Substitutions in an antibody against a DUF1937 protein

The target is a DUF1937 domain-containing protein from metagenomes.

Target sequence: MLYWITYYTKKGLKMKIKFRDGLWYFAHPYTCKDEDGNYILGGEEANFRLCCYRAAQLIERGFVIYAPIAHTHPIHLSYPQFVGQSVHDMWYELDNAFIQSAGFTGIILAPLWETSKGCIAEKEMFEGLGREIRHFDYVLNLAQEKWND

Starting antibody Fv, numbered sequentially along each chain: VH: QVQLVQSGGEVKKPGASVKVSCKASGYTLEYDSISWVRQAPGQGLEWMGWINGNNGIAKYAQKVQGRVSMTIDTHTSTANMELRSLRSDDTAVYYCAKKRIIIGDRPPEQPSMVWGQGTTVTVSS VL: DVVMTQSPLSLPVTLGQPASISCRSSQSLVNSDGNTFLSWFQQRPGQSPRRLIYKVSNRDSGVPDRFSGSGSGTDFTLKISRVEAEDVGVYYCMQSTNLPYTFGGGTKVEIK

A model of the two together, with the target as the first chain:
């Protein structure tokens, strides 16, 4: 099942994306702390923004993706009643529901995923489901198909 | 093992600026935080600030706010601290120290903070 | 800023005997995650500081087990179970729960 979209850059260049088959889960680290576990100023926000930038790169290469951090971080920040460890458990259960229900073809693992308990857990879920495991740097280097107008 | 090698000692006049460098040879500082700590002669340790090598965000102690800049150049693996409008009470040994930044939540079992050898800055007329 | 107060300022010790250094903060050092970022540093004469203890009670890499840290909230202690000649120097506590990070005034350990 191949489909495509057209968009225009700020300079008016017409761009065309041919979407690949399948739905992909993009696992990206979120927590950022020093080696003692202490807070790093701006670390989670930086990881969120980096996740969004990388997700855009995958979309340009035609991947249909769901990035849980890009979905949950803005919701979390918009609702001040969301505090404490039980909220982290809630986000985990929400993401798990998407993994079980959405029919993902596989998981794409961001750089440094091996340093994140969340990313490791998500990789293990996809392995248990017998689904594909891909790495961001590999898929980012795949040739981009171009469409002539 | 990473070692932090600091620039050599300097003698400056009041009103001048000094730039102290802290280099981690063969190692990028992109995933490190660097703290700067100084020690006036015969005195205790004073934290001056730190910088996150991953995003370039720095925080400074109030006493030096407005006079200090901290940067990390990942291409040269060098952290720099510049202190401007020097005063005689800025005479001190300046240390850099690093901790690893963990992208994620799996810290190493045996963390180890690394310190530079110190740089003596003397401010005299 | 969080004020860190150490006592004693000077600690003459006998080789082979225990030593104890106290550190008190002007406010709780427990952060929102329940972690307490209180560290202890040793500075031998003419040398750079060396971290001994992080997060109240964890020894840094290569630190002998005769050093131990304890405490909670605002009151903290560094203990040396059996003082050795190489333990001479100045010891500092530091909090890194709140920016800016702040050191205690130091405790000078000397062999008497």
């Amino acid at each position: 099942m191949l489909y495509w979209i057209t968009y225009y850059t700020k300079k008016g260049l017409k761009m065309k994306i041919k979407f690949r088959d399948g739905l992909w889960y993009f696992a990206h680290p979120y927590t950022c702390k020093d080696e003692d576990g202490n807070y790093i100023l701006g670390g989670e926000e930086a990881n969120f923004r980096l996740c969004c930038y990388r997700a855009a790169q995958l979309i340009e290469r035609g991947f249909v993706i769901y990035a849980p951090i890009a979905h949950t971080h803005p919701i979390h920040l918009s609702y001040p009643q969301f505090v404490g460890q039980s909220v982290h458990d809630m986000w985990y259960e929400l993401d798990n529901a998407f993994i079980q229900s959405a029919g993902f073809t596989g998981i794409i693992l961001a750089p440094l995923w091996e340093t994140s308990k969340g990313c490791i857990a998500e990789k293990e879920m996809f392995e248990g489901l017998g689904r594909e495991i891909r790495h961001f740097d590999y898929v980012l280097n795949l040739a981009q198909e171009k469409w002539n107008d | 093992q990473v070692q932090l090698v600091q620039s050599g000692g300097e003698v400056k006049k009041p009103g001048a600026s000094v730039k102290v460098s802290c280099k981690a040879s063969g190692y990028t500082l992109e995933y490190d935080s660097i703290s700067w700590v100084r020690q006036a002669p015969g005195q205790g340790l004073e934290w001056m600030g730190w910088i996150n090598g991953n995003n370039g965000i720095a925080k400074y102690a109030q006493k030096v706010q407005g006079r200090v800049s901290m940067t990390i150049d990942t291409h040269t693996s060098t952290a720099n601290m510049e202190l401007r409008s020097l005063r005689s009470d800025d005479t001190a040994v300046y240390y850099c120290a690093k901790k690893r930044i963990i992208i994620g939540d799996r810290p190493p079992e045996q963390p180890s903070m690394v310190w530079g050898q110190g740089t003596t800055v003397t401010v005299s007329s | 800023d969080v004020v860190m107060t150490q006592s004693p300022l000077s600690l003459p010790v006998t080789l082979g005997q225990p030593a104890s250094i106290s550190c008190r903060s002007s406010q709780s050092l427990v952060n929102s995650d329940g972690n307490t970022f209180l560290s202890w540093f040793q500075q031998r004469p003419g040398q750079s500081p060396r971290r001994l203890i992080y997060k109240v009670s964890n020894r840094d890499s290569g630190v002998p087990d005769r050093f131990s840290g304890s405490g909670s909230g605002t009151d903290f202690t560094l203990k040396i179970s059996r003082v050795e000649a190489e333990d001479v120097g100045v010891y500092y506590c530091m909090q890194s729960t709140n920016l800016p990070y702040t050191f205690g005034g130091g405790t000078k350990v000397e062999i008497k």

All structures and binding effects described here are computed, not measured.

We begin with VH S112Q, in CDR-H3, and the design is predicted to bind worse. Neither version settles convincingly on the target, so contacts cannot tell us why. The starting antibody remains our reference, the best design so far.

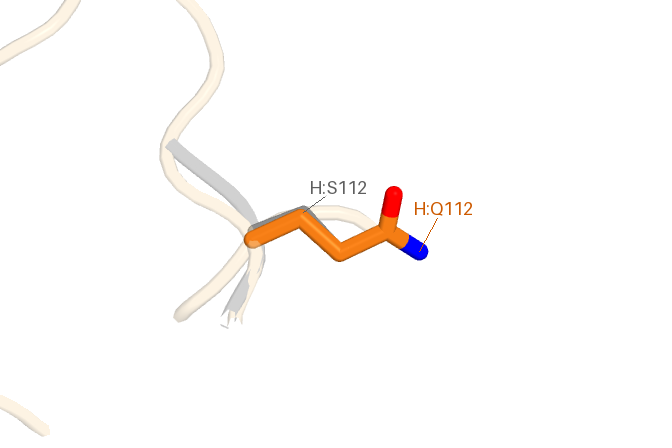
VH S112Q, with the old binder overlaid on the new pose, the old side chain gray, the new one orange, and no target residue (otherwise blue) near enough to draw. The close-ups each come from a single predicted structure, whose polar contacts are dashed; the description keeps to bonds found in a majority of the models.

Now S112Q is paired with VH E30K, a charge reversal in CDR-H1. The pair is inferior by the score and is dropped. Placement stays uncertain, leaving no interface to interpret.

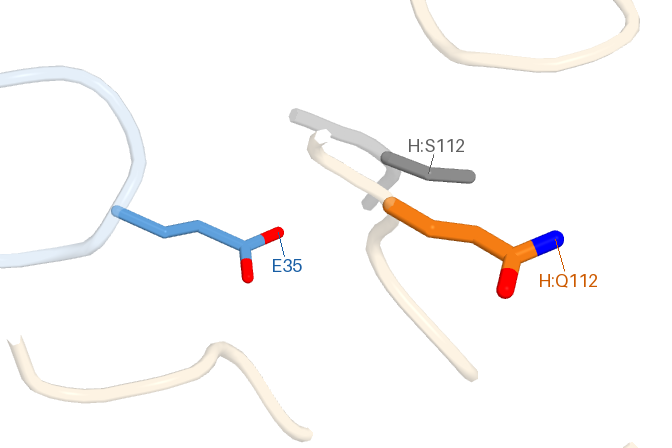
VH S112Q beside target E35.

With VH N52S, in CDR-H2, predicted affinity is about unchanged. Shortening this polar side chain still gives no reliable pose, and we keep the reference.

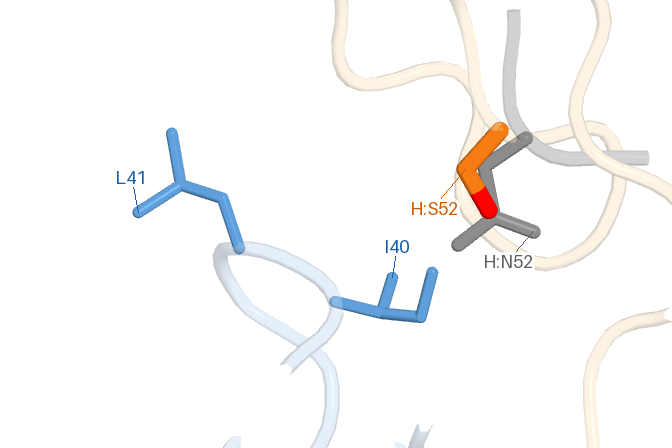
VH N52S beside target I40 and L41.

The next design combines VH N54I in CDR-H2 with VH R100K in CDR-H3. It is predicted to bind better and becomes the reference. Now we have a pose to read. VH I54 grazes target C32 and A46, while VH K100 rests against target E35 and hydrogen-bonds to it through its own backbone. We cannot divide the credit between the substitutions.

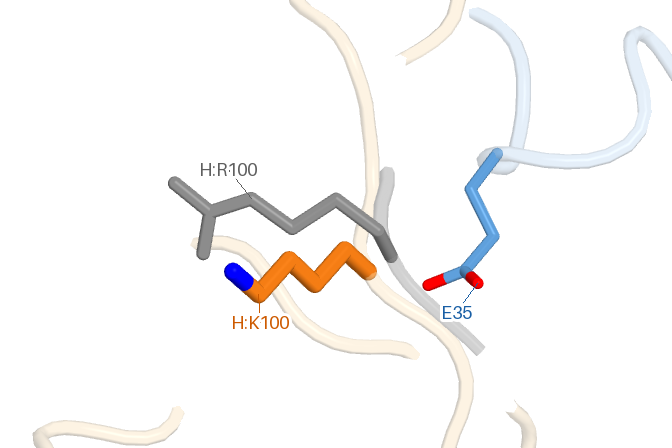
VH R100K beside target E35.

On this background, VH S112Q is predicted to be harmful, so serine stays. Either residue uses its backbone to hydrogen-bond to target E35, and that unchanged contact does not explain the decline.

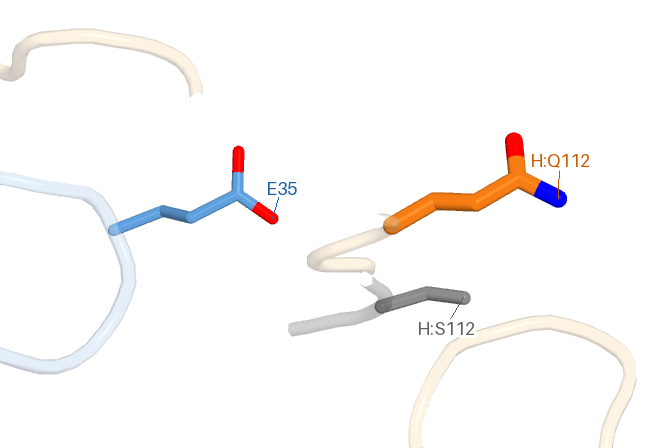
VH S112Q with target E35.

Turning to CDR-L3, we make VL L99Q, and predicted affinity falls. Leucine brushes target L41, whereas glutamine makes no lasting contact. Elsewhere, VL R51 gains a salt bridge to target E35, but VL D60 also approaches that glutamate. Repulsion between the acids, or the loss of a hydrophobic side chain, may be the cost. We keep leucine.

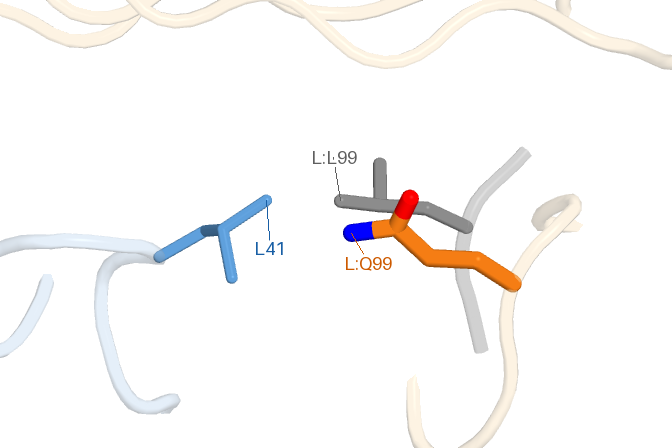
VL L99Q near target L41.

VH I101K, in CDR-H3, is predicted to bind far worse and is discarded. The isoleucine lies against target I40, and with lysine the whole pose becomes uncertain. This suggests that the hydrophobic pairing anchors the loop and that a charged side chain cannot replace it.

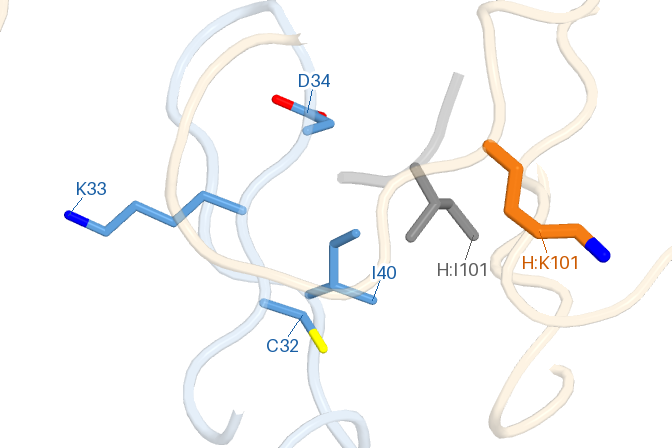
VH I101K near target C32, K33, D34 and I40.

VL L99F is superior by the score, giving us a new reference. Phenylalanine loses the faint touch on target L41 and holds no other target contact, so the interface offers no direct explanation. Taken with the glutamine result, it suggests that hydrophobic bulk helps here, perhaps by supporting the antibody's own loops.

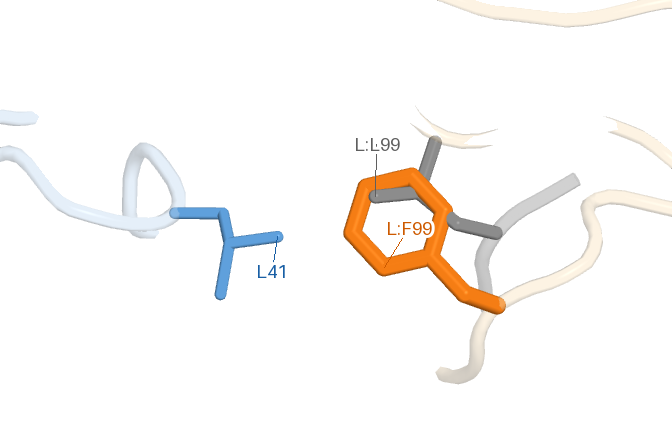
VL L99F near target L41.

Next come VH A58T, R106I and S112Q together. Predicted affinity rises, and all three are carried forward. Position 58, in CDR-H2, stays off the target, and position 112 keeps its backbone bond to target E35. In CDR-H3, position 106 retains its backbone bond and packing with target T115, but isoleucine lies against target S116 and K117 where arginine reached I120.

The neighbors adjust too. VH I102 gains packing on target E35 and T115, and the backbone of VH I103 switches its bond from target T115 to N47. VH N52 leaves target I40, and VH G104 loses a backbone bond to target T31. This design alone cannot show which substitution helps.

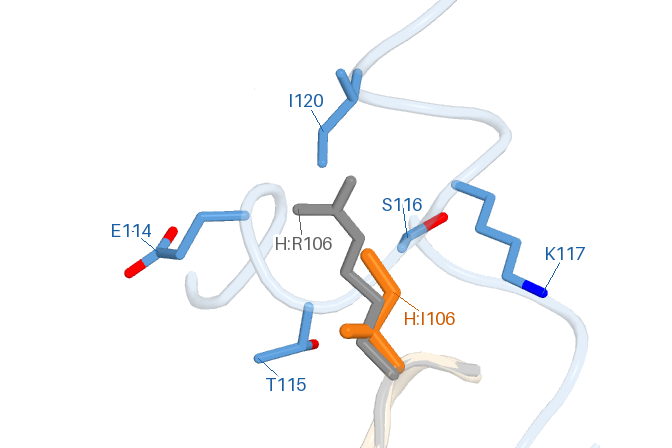
VH R106I among target E114, T115, S116, K117 and I120.

The reversal VH I106R isolates one of them, and it is far inferior by the score. Arginine keeps the backbone bond to target T115 and adds a bond to the E114 backbone, but trades S116 for I120, while VH K99 and I102 lose their packing on target E35. Its positive charge may also sit poorly against target K117. We retain isoleucine, which probably contributed much of the preceding gain.

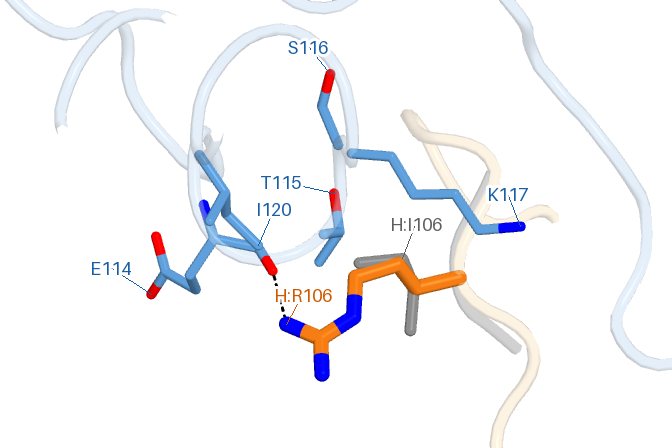
VH I106R among target E114, T115, S116, K117 and I120.

We return to VH N52S, which is now predicted to be helpful and joins the reference. Asparagine hydrogen-bonds to the backbone of target L41, while serine only grazes I40. However, VH N55 takes over the L41 bond, VH I54 settles against target I40, and VL D33 forms a salt bridge with target K33. The smaller residue may let its neighbors fit more closely, a benefit that could have been hidden while the pose was uncertain.

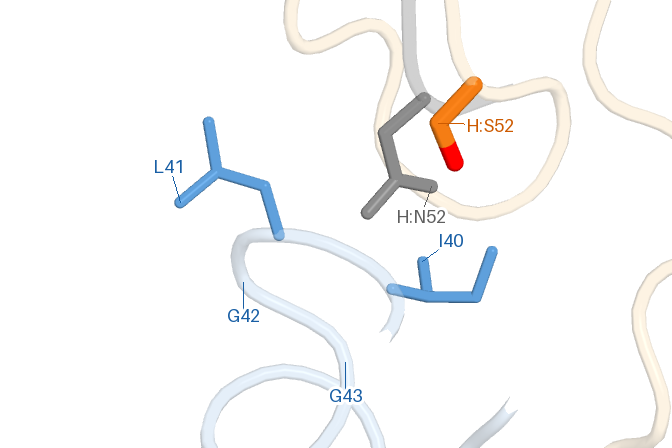
VH N52S beside target I40, L41, G42 and G43.

With VH I106G, the design is predicted to bind worse, and isoleucine stays. The backbone bond to target T115 survives, but the packing on T115, S116 and K117 disappears. VH K99 gains contact with target D36, while VH I102 leaves target E35 and the VL D33 salt bridge breaks. Simply removing arginine's charge is apparently not enough: the site seems to reward a hydrophobic side chain.

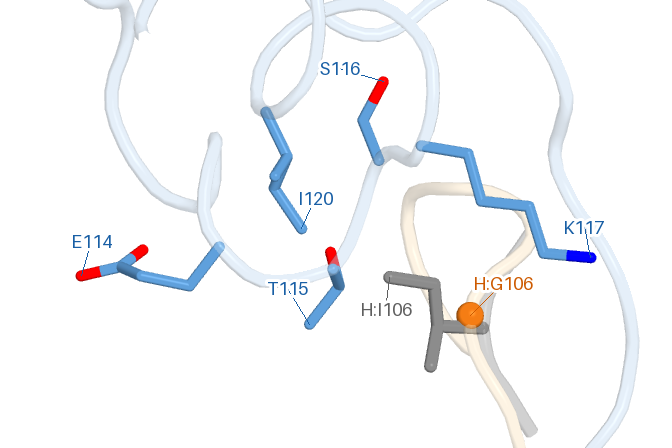
VH I106G among target E114, T115, S116, K117 and I120.

VH I102Y, also in CDR-H3, is predicted to be harmful and is set aside. Tyrosine preserves the backbone bond to target K33 and the packing on E35, but loses T115. VH G104 gives up its bonds to target K33 and T115, and VH I103 shifts its bond from target N47 to T115. Although VH K99 gains packing on target D34 and D36, the ring seems to disrupt the loop's hydrogen bonding.

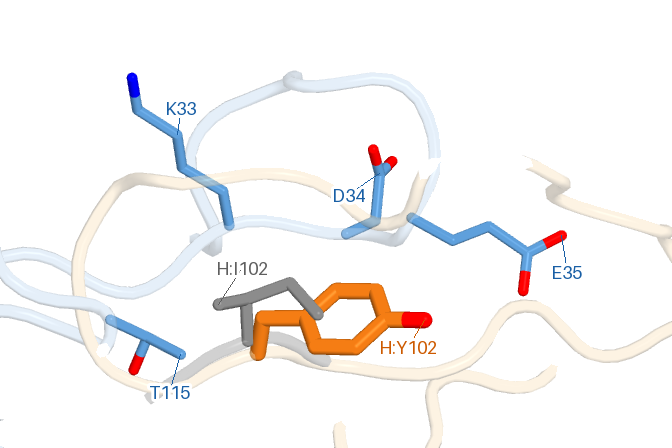
VH I102Y among target K33, D34, E35 and T115.

In the framework, VL Y54N is predicted to be harmless, with no gain to carry forward. Tyrosine rests on target D36, which asparagine hardly reaches. A new bond from VL K55 to that residue's backbone may compensate.

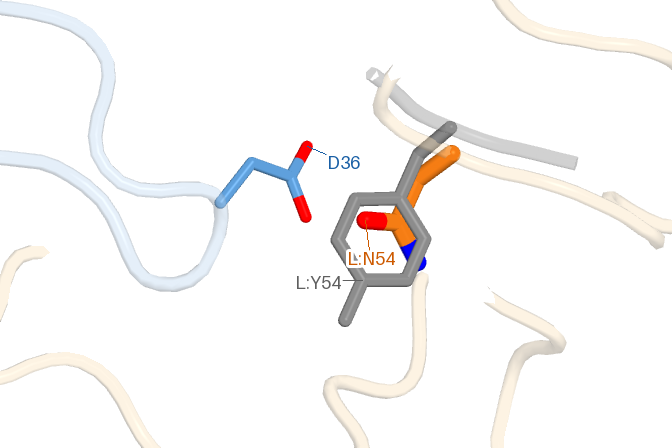
VL Y54N beside target D36.

Combining VH I103V and I106L leaves the design about level by the score, so the reference stands. Valine keeps the packing on target P29 and L112 and the backbone bond to N47. Leucine keeps its hold on target T115 and K117, though the S116 contact and the VL D33 salt bridge go. Similar aliphatic side chains appear to do much the same job, at least as a pair.

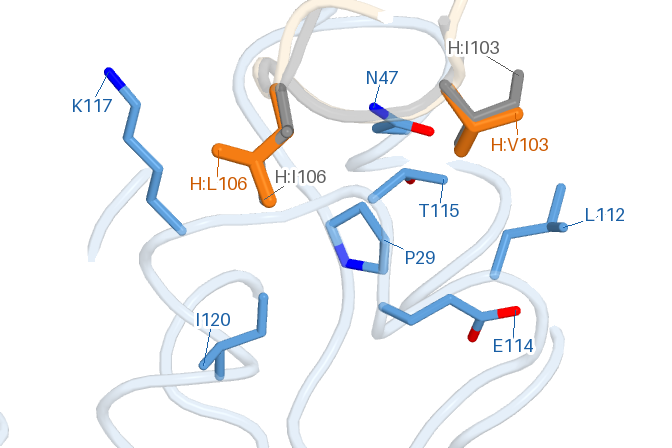
VH I103V and I106L near target P29, N47, L112, T115 and K117.

With VH W50F in CDR-H2 and VH I103L and P108K in CDR-H3, predicted affinity falls, and none is kept. Phenylalanine loses tryptophan's contact with target L41. Leucine retains target L112 and N47 but loses P29. Lysine exchanges proline's packing on target E35 for E114 and T115, forming a salt bridge with E114.

VH I54 gains target A46, but VH G104 loses its bond to target T115, VH I106 leaves target S116, and the VL D33 salt bridge breaks. These losses may outweigh the new charge pair, though we cannot blame any single substitution.

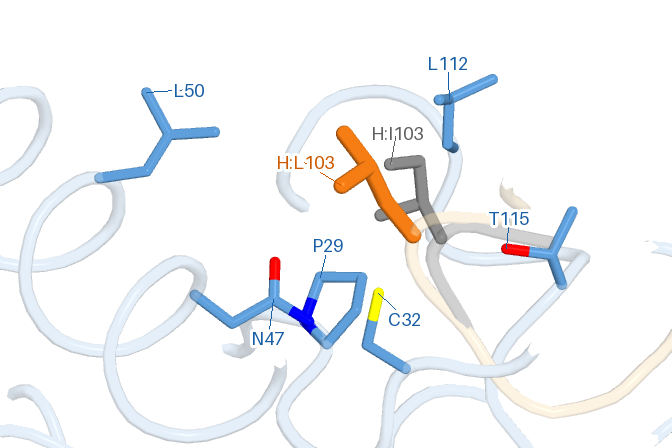
VH I103L near target P29, C32, N47, L50, L112 and T115.

VH G104Q is inferior by the score, so glycine stays. Its backbone bonds to target K33 and T115 give way to glutamine's glancing contacts with target L50, R54 and L112. VH I103 moves off target P29 toward C32, A46 and N47, while VH K99 loses target E35 and VH I102 loses target T115. A side chain this large probably prevents the loop from seating as before.

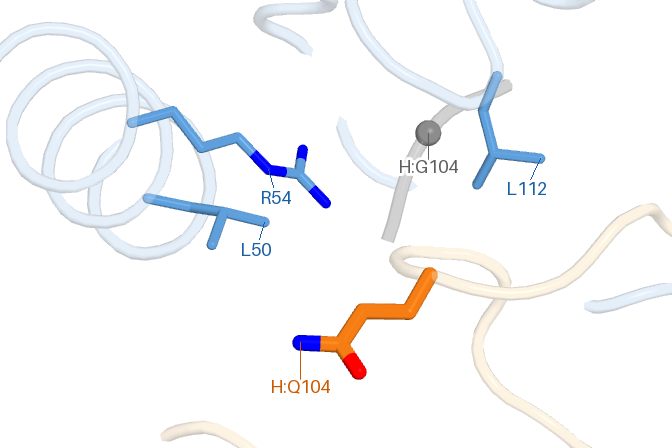
VH G104Q near target L50, R54 and L112, with the old binder overlaid on the new pose.

The best design overall carries VH N52S, N54I, A58T, R100K, R106I and S112Q, with VL L99F. It is predicted to bind far better than the starting antibody, and its modelled interface is confident.

Its sequence is: VH: QVQLVQSGGEVKKPGASVKVSCKASGYTLEYDSISWVRQAPGQGLEWMGWISGINGITKYAQKVQGRVSMTIDTHTSTANMELRSLRSDDTAVYYCAKKKIIIGDIPPEQPQMVWGQGTTVTVSS VL: DVVMTQSPLSLPVTLGQPASISCRSSQSLVNSDGNTFLSWFQQRPGQSPRRLIYKVSNRDSGVPDRFSGSGSGTDFTLKISRVEAEDVGVYYCMQSTNFPYTFGGGTKVEIK

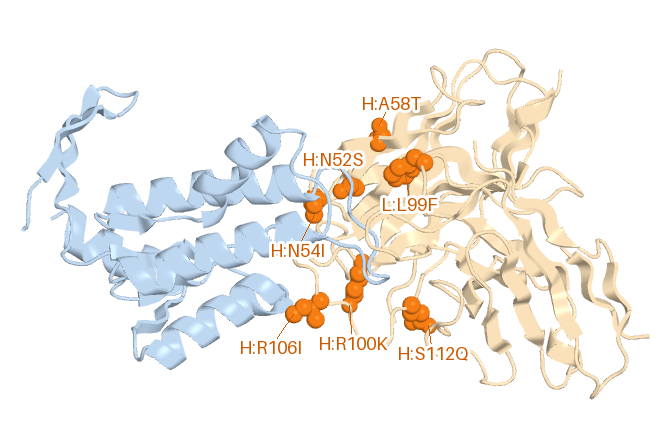
The final complex, with the target pale blue, the binder pale orange and side chains that differ from the start as orange spheres.

So what does this target want? The predictions favor a CDR-H3 that hydrogen-bonds through its backbone to target K33, E35, N47 and T115, supported by aliphatic side chains. VH I101 meets target I40, I102 meets target E35 and T115, I103 meets target P29 and L112, and I106 covers target T115 through K117. Glycine suits VH 104, and valine at 103 with leucine at 106 is tolerated.

Around that loop, the favored design presents hydrophobic VH W50 and I57 to target L41, and VH I54 to target I40, with a small serine at VH 52. VH K99 and VL R51 offer positive charge to the target's acidic D34 to D36 stretch, and VL D33 pairs with target K33, though these charges are not tested individually. Phenylalanine is preferred at VL 99 despite making no steady contact.

Above all, the predictions argue against lysine at VH 101 and arginine at VH 106. They also disfavor tyrosine at VH 102, glutamine at VH 104 or VL 99, and glycine at VH 106. An added salt bridge or hydrogen bond appears to be a poor trade when it disturbs the packing and backbone bonds of CDR-H3.